A greasy patch bordered by charges poses a double problem for a binder, which must cover the hydrocarbon closely while compensating any polar group it takes out of water. The target here, a PTS sugar transporter from Blautia or possibly one domain of it, offered such a site, with helical leucines and isoleucines beside lysines and an aspartate. The starting binder was a 94-residue miniprotein. All structures and outcomes described here were computed, not measured, with each design judged at its predicted interface.

Target sequence: MITRKIKIETISKVKDFVNEISKVDVNADLSNPDRRYIVDAKSILGILSLDISHVMNLTIYDEEKNAGKYEKIFEEFGVRDNN

Starting binder: GPLRLDFADDFDPDEDNIALFERRFKEFLEDSDLTEEELRRLREGLREKREEVEEEYKDDPEKGQIFSGILRRIEDQIDAMLDEKIRERERERQ

A model of the two together, with the target as the first chain:
């Protein structure tokens, strides 16, 4: 499975995230690394129950060799300030 | 495809968490520029989820009523937003 760190940041970006993750054919989960909340990444109710101002873990239930299929999501929402 | 509407598995429905969740959802509805079609889909999905919650919590009806109440209040806000969009269309025709 594919796991990437992402950040949605604001409530206004939740719709954009749901629109993009809903195009994914396989299941996907979100979680906060500090808490044990795991939610369906395609669920607005679930996402809004998380602290989206923090970095989250996005898990896509696909093989790592297929990660290129999700590049747009990773580019739009991926954590980019590690350096 | 069908909307997925699940609370986090360990969402704790105390008063502070409920208020925070409802404020986030209200902000989402207000800030996301949802179309009439999107609002109708969300409302129907929330109604279906409310029925699921009532069945899921048959053995804990107090908790079931809390979750069902959250969903009903969100549905009421969506209904009000849909009514306003309809009134706007009718004003534009007049």

Each trial made swaps in the parent sequence, meaning the best binder up to that point, and was compared with it.

The first trial combined Phe28Tyr and Leu34Phe. Phe28, in the binder's first helix, lay against the target's Ile11, Val14, Lys15, Ile44 and Leu48, while Leu34, in the following loop, touched Lys15. Predicted affinity rose sharply, and both swaps entered the parent sequence. Tyr28 kept all those partners except Ile11, Phe34 still met Lys15, and the binder's Ser32 gained a backbone hydrogen bond with that lysine. Rings may have covered its hydrocarbon stem well, though neither swap could be credited alone.

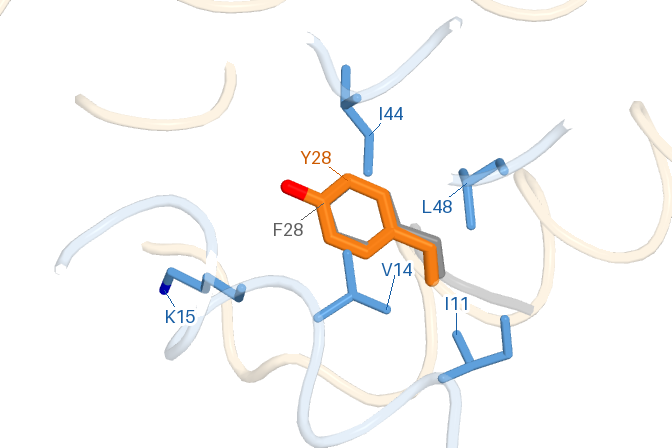
Phe28Tyr beside target Ile11, Val14, Lys15, Ile44 and Leu48, with the old side chain gray, the new one orange and target residues blue. These views use one predicted model apiece and draw its polar contacts as dashes; some don't hold up in repeat predictions, and the text doesn't count them.

Arg4Lys came with Tyr28Val. Arg4, in the binder's opening loop, formed a salt bridge with the target's Asp40, hydrogen-bonded to Asn27 and touched Lys42 and Ser43; Tyr28 spanned the hydrophobic patch. Predicted affinity fell steeply. Lysine preserved the salt bridge but lost Asn27 and Lys42, while valine regained Ile11 but missed Lys15 and Ile44. Both replacements probably offered too little reach.

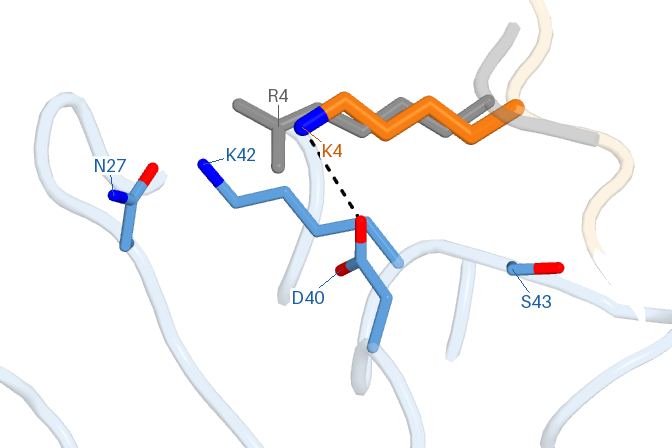
Arg4Lys with target Asn27, Asp40, Lys42 and Ser43.

Ala8Leu and Ser32Arg changed a loop residue that grazed the target's Val39, Gly46 and Ser49 and a helical one that rested on Lys15. A large fall in predicted affinity followed, and the binder could not be placed reliably. Crowding at position 8 and a positive charge near Lys15 were both plausible causes.

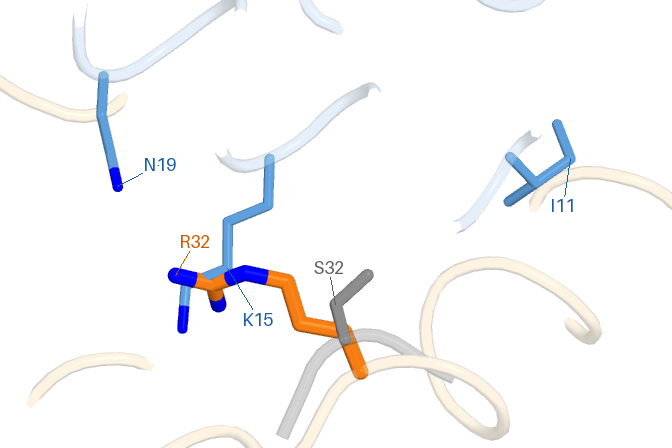
Ser32Arg overlaid on the parent's pose, near target Ile11, Lys15 and Asn19.

The next trial paired Phe25Trp with Phe34Pro. Phe25, in the first helix, covered the target's Ile44, Leu45 and Leu48, and Phe34 leaned on Lys15. Predicted affinity dropped far below the parent's. Tryptophan kept the same partners, but proline made no lasting contact and the binder's Phe7 lost Leu45. The larger ring may have displaced a neighbor, or proline may have distorted its loop.

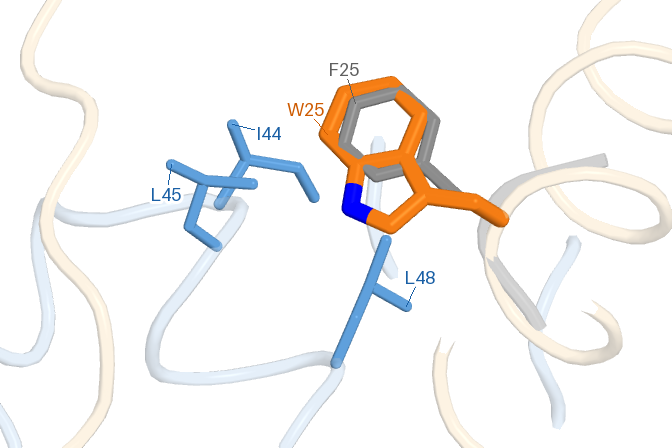
Phe25Trp against target Ile44, Leu45 and Leu48.

Arg4Asp and Asp31Phe replaced the partner of the target's Asp40 and a helical residue that only brushed Ser12. Predicted affinity fell substantially. Asp4 set a negative charge beside Asp40, presumably turning attraction into repulsion, and Phe31 found little to cover in return.

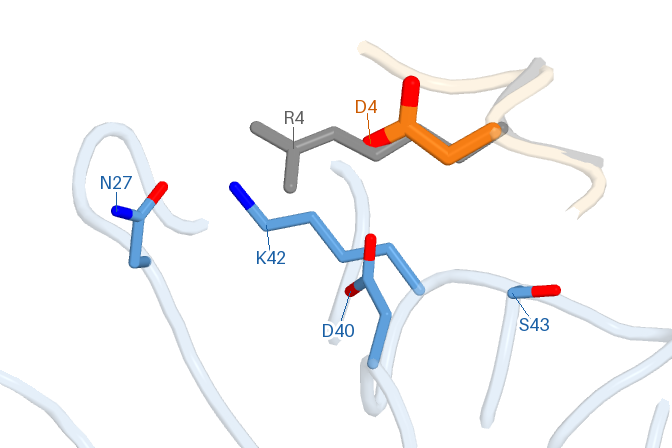
Arg4Asp among target Asn27, Asp40, Lys42 and Ser43.

Arg4Asn and Tyr28Leu revisited the salt bridge to the target's Asp40 and the ring over the hydrophobic patch. The fall in predicted affinity was large. Asparagine offered Asp40 only a neutral hydrogen bond, and leucine touched Ile11, Val14 and Lys15 but neither Ile44 nor Leu48. Hydrophobicity alone seemed insufficient to bridge the two target helices.

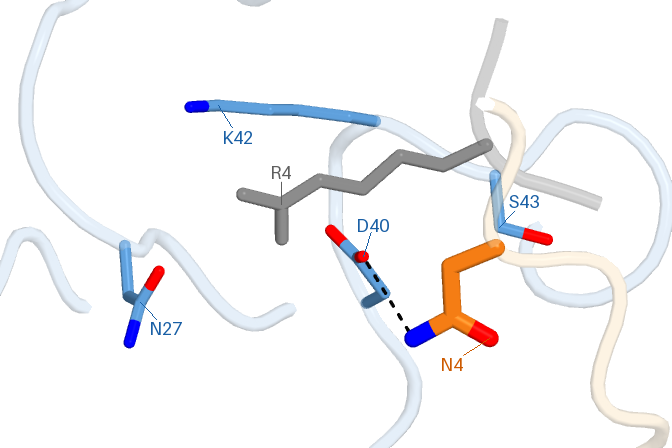
Arg4Asn with target Asn27, Asp40, Lys42 and Ser43.

Asp6Tyr accompanied Ser32Phe. Asp6, in the opening loop, sat near the like charge of the target's Asp40 and made backbone hydrogen bonds with Ser43 and Gly46; Ser32 adjoined Lys15. Predicted affinity fell heavily, and no dependable binding arrangement emerged. Any relief of repulsion may have been outweighed by bulky rings at closely fitted polar positions.

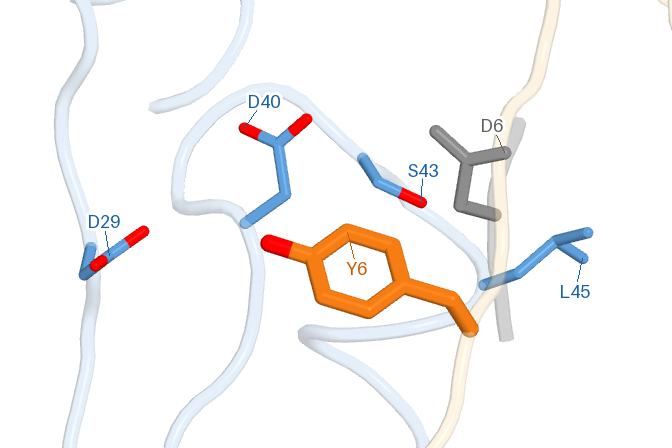
Asp6Tyr overlaid on the parent's pose, near target Asp29, Asp40, Ser43 and Leu45.

Phe25Ile and Tyr28Ile exchanged both helical rings that shared the target's Ile44 and Leu48. Predicted affinity plunged, leaving the binder's position uncertain. Isoleucine is shorter, branches near the backbone and lacks a flat face, so the pair probably left the patch poorly covered.

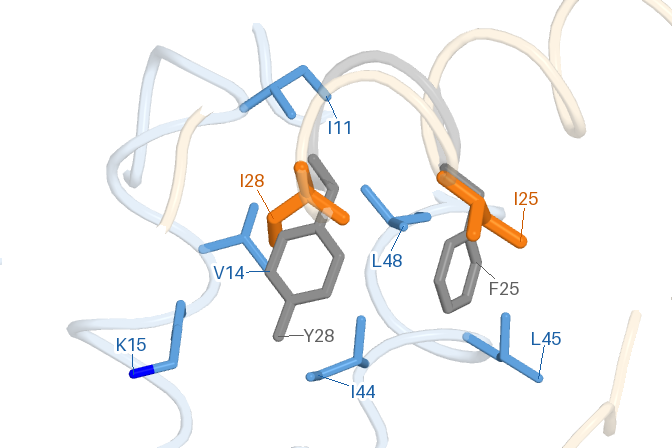
Phe25Ile and Tyr28Ile facing target Ile11, Val14, Lys15, Ile44, Leu45 and Leu48.

Leu5Phe was tried alone, at a loop position that touched the target's Leu45. Predicted affinity rose, and the swap was carried forward. Phe5 reached Ile44 as well as Leu45, and new main-chain hydrogen bonds joined the binder's Gly1 to target Ser22, and its Arg4 to target Lys42 and Ile44. The ring likely buried more hydrocarbon and seated the loop more closely.

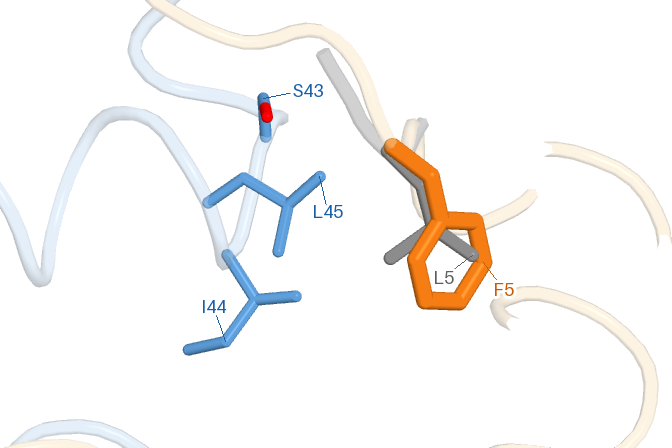
Leu5Phe beside target Ser43, Ile44 and Leu45.

Asp12Val, at a loop position with no persistent target partner, was combined with Tyr28Ile over the hydrophobic patch. Predicted affinity fell sharply, and the complex could not be modelled with confidence. Losing the ring was the likelier cause, given the other aliphatic swaps at position 28, although Val12 could have disturbed the binder's own loop.

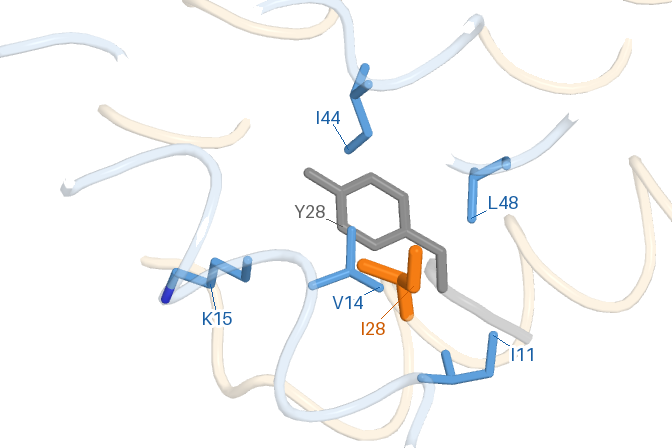
Tyr28Ile facing target Ile11, Val14, Lys15, Ile44 and Leu48.

Phe11Tyr and Phe21Leu altered a loop ring that touched the target's Ser49 and a first-helix ring on Leu45, Leu48 and Ser49. The result was a rise in predicted affinity, and both joined the parent sequence. Leu21 kept the two leucines, Tyr11 only skimmed Ser49, and the binder's Tyr28 gained Ile11. Its Arg4 lost hydrogen bonds to Asn27 and Lys42, and its Ala8 drew back from Val39. These mixed changes did not clearly explain the gain.

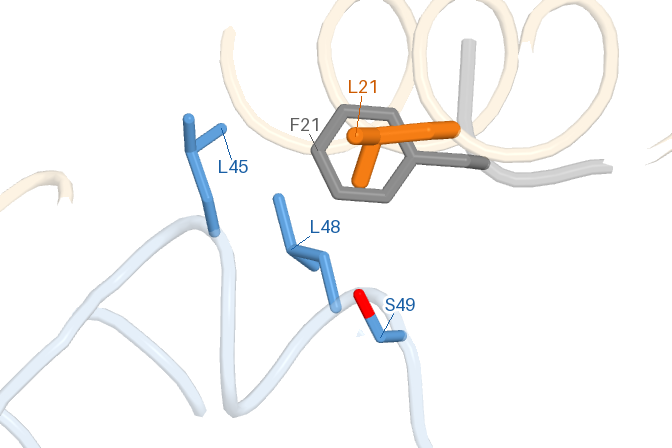
Phe21Leu against target Leu45, Leu48 and Ser49.

Leu21Gln then changed only the residue covering the target's Leu45 and Leu48. Predicted affinity fell a long way. Glutamine left both leucines for Ser49, and the binder's Phe5 also lost Leu45. Since phenylalanine and leucine had both served here, the requirement appeared to be a nonpolar side chain, with or without a ring.

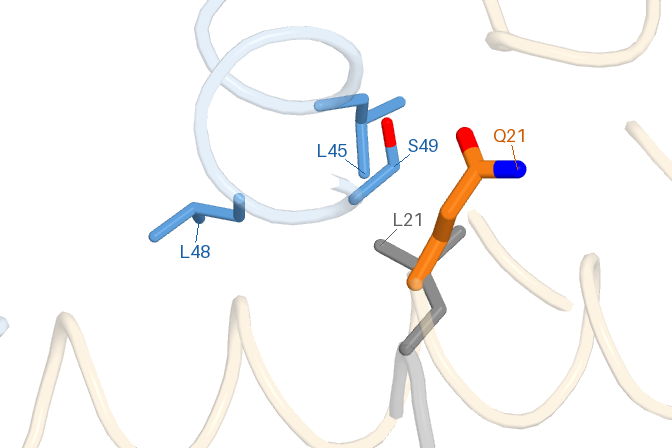
Leu21Gln near target Leu45, Leu48 and Ser49.

Phe7Tyr and Phe34Tyr added hydroxyls to the loop rings resting on the target's Leu45 and Lys15, respectively. There was a steep fall in predicted affinity, and no trustworthy placement of the binder. A hydroxyl buried without a partner is costly, which might have applied near Leu45, but either swap could have been responsible.

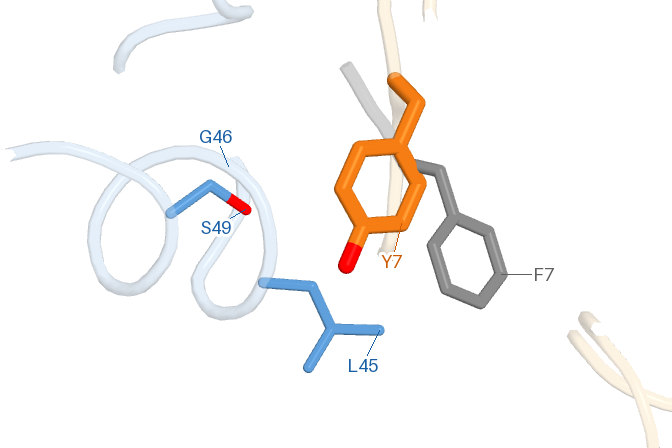
Phe7Tyr overlaid on the parent's pose, near target Leu45, Gly46 and Ser49.

Asp9Tyr replaced a loop residue in glancing contact with the target's Ile38. Predicted affinity held about level, and the parent was retained. Tyr9 lay against Ile38 and made a main-chain hydrogen bond to it, while the target's Tyr37 traded the binder's Asp10 for Ala8 and Tyr11. Added contact at this rim apparently brought no net benefit.

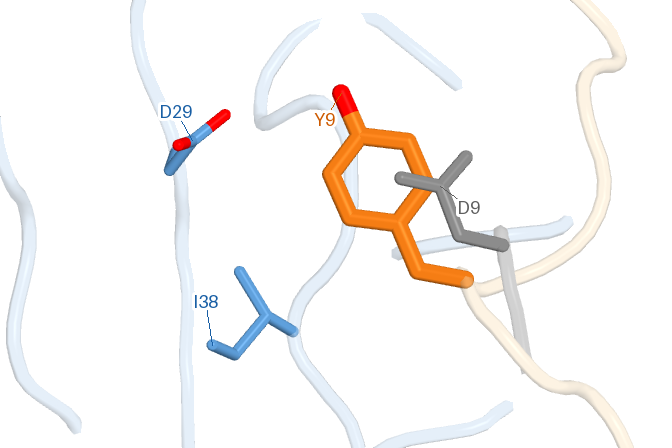
Asp9Tyr beside target Asp29 and Ile38.

Arg24Ile was paired with Glu38Met. Arg24, in the first helix, lay along the target's Ile11 and Leu48 and hydrogen-bonded to the backbone of Leu48 and Leu50; Glu38, in the second helix, formed a salt bridge with Lys15. Predicted affinity fell greatly. Isoleucine kept the nonpolar contacts without the hydrogen bonds, and methionine found no regular partner. Either polar link, or both, probably mattered.

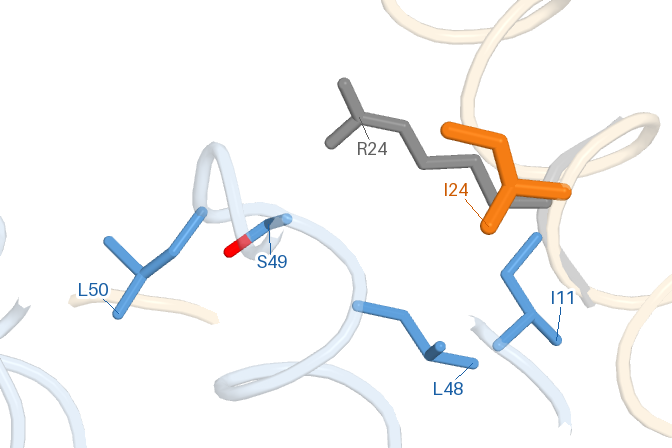
Arg24Ile with target Ile11, Leu48, Ser49 and Leu50.

Ala8Leu returned on its own, at a position now just grazing the target's Val39. Predicted affinity fell markedly. Leu8 contacted Tyr37 and Val39, while the binder's Asp31 lost Ser12 across the interface. The extra bulk may have levered the binder out of position, consistent with the earlier pair containing this swap.

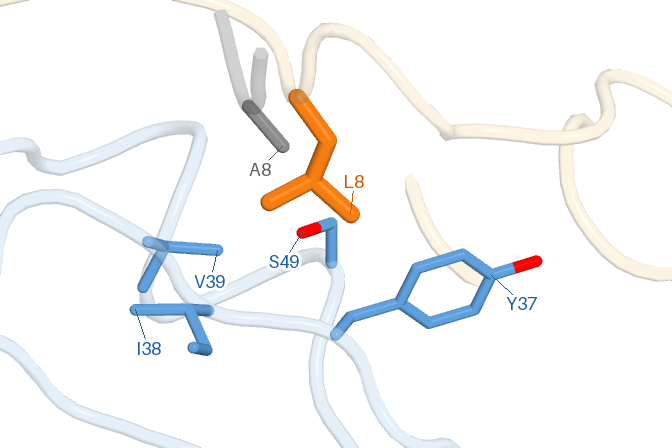
Ala8Leu among target Tyr37, Ile38, Val39 and Ser49.

Phe25Tyr and Ser32Thr slightly enlarged the residue on the target's Ile44, Leu45 and Leu48 and the one on Lys15. Predicted affinity ended far lower. Both kept their partners; elsewhere, the binder's Asp31 lost Ser12 and its Asp33 gained a backbone hydrogen bond with Lys15. The contacts explained little, though a hydroxyl among hydrocarbons or a branched residue in the helix could have been costly.

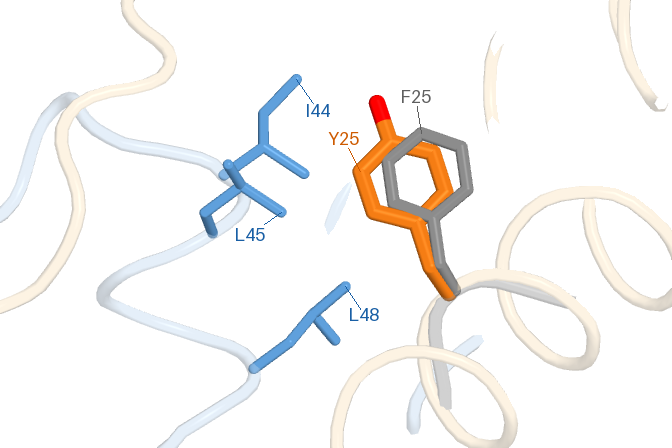
Phe25Tyr against target Ile44, Leu45 and Leu48.

Asp31Arg and Leu42Glu changed a residue touching the target's Ser12 and a second-helix residue at the fringe of Ile44. Predicted affinity fell. Arg31 stayed on Ser12 and Glu42 made no stable contact, while the binder's Phe25, Tyr28 and Phe34 lost Leu45, Leu48 and Lys15, respectively. A charge replacing Leu42 may have unsettled the support behind those rings.

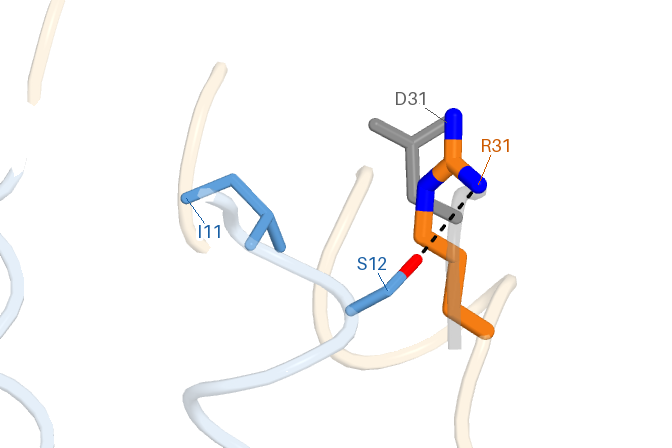
Asp31Arg near target Ile11 and Ser12.

Arg4Met and Glu38Arg replaced the binder's partners for the target's Asp40 and Lys15. Predicted affinity dropped sharply. Met4 fitted along Asp40, Lys42 and Ser43 without a salt bridge, and Arg38 had no consistent contact. The binder's Tyr28 also lost Ile11 and Leu48, and its Phe34 lost Lys15. New contacts from its Leu3 to Val18 and Ile44 seemingly could not offset these losses and the two broken ion pairs.

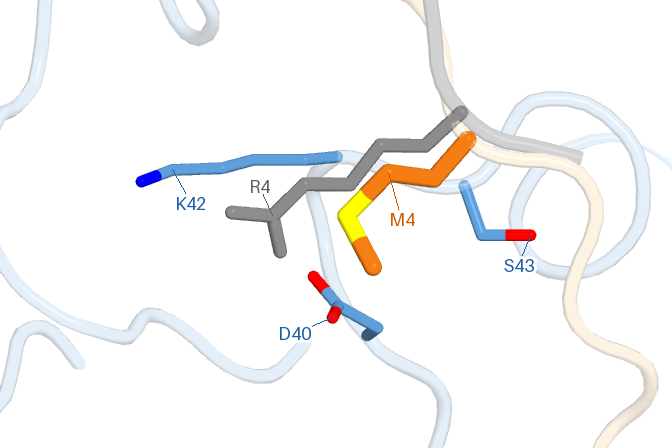
Arg4Met with target Asp40, Lys42 and Ser43.

The best design overall carried Leu5Phe, Phe11Tyr, Phe21Leu, Phe28Tyr and Leu34Phe. Its predicted affinity was far above that of the start, and its interface was modelled with confidence.

Final binder: GPLRFDFADDYDPDEDNIALLERRFKEYLEDSDFTEEELRRLREGLREKREEVEEEYKDDPEKGQIFSGILRRIEDQIDAMLDEKIRERERERQ

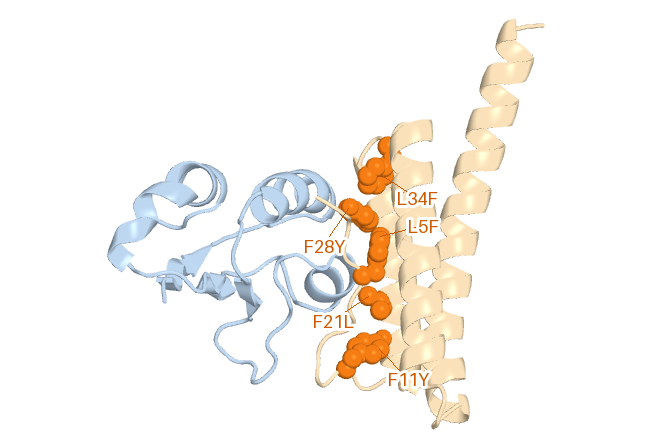
The final complex, with the target pale blue, the binder pale orange and side chains differing from the start as orange spheres.

The predictions favored close nonpolar coverage of the target's Ile44, Leu45 and Leu48, extending to Ile11 and Val14. On the binder, this meant phenylalanine at positions 5, 7 and 25, leucine at 21, and an aromatic ring at 28 broad enough to span both target helices, with Phe34 against the target's Lys15. Around that core they favored binder Arg4 opposite target Asp40, binder Glu38 opposite target Lys15, and binder Arg24 bonded to the backbone of target Leu48 and Leu50.

Single swaps argued most directly for the ring at binder position 5, and against a polar residue at 21 or added bulk at 8. Paired swaps, which left the blame less certain, argued against aliphatic residues at 28, replacing Phe25, adding a hydroxyl at 7, enlarging Asp6 or Ser32, and removing the charged partners at the rim.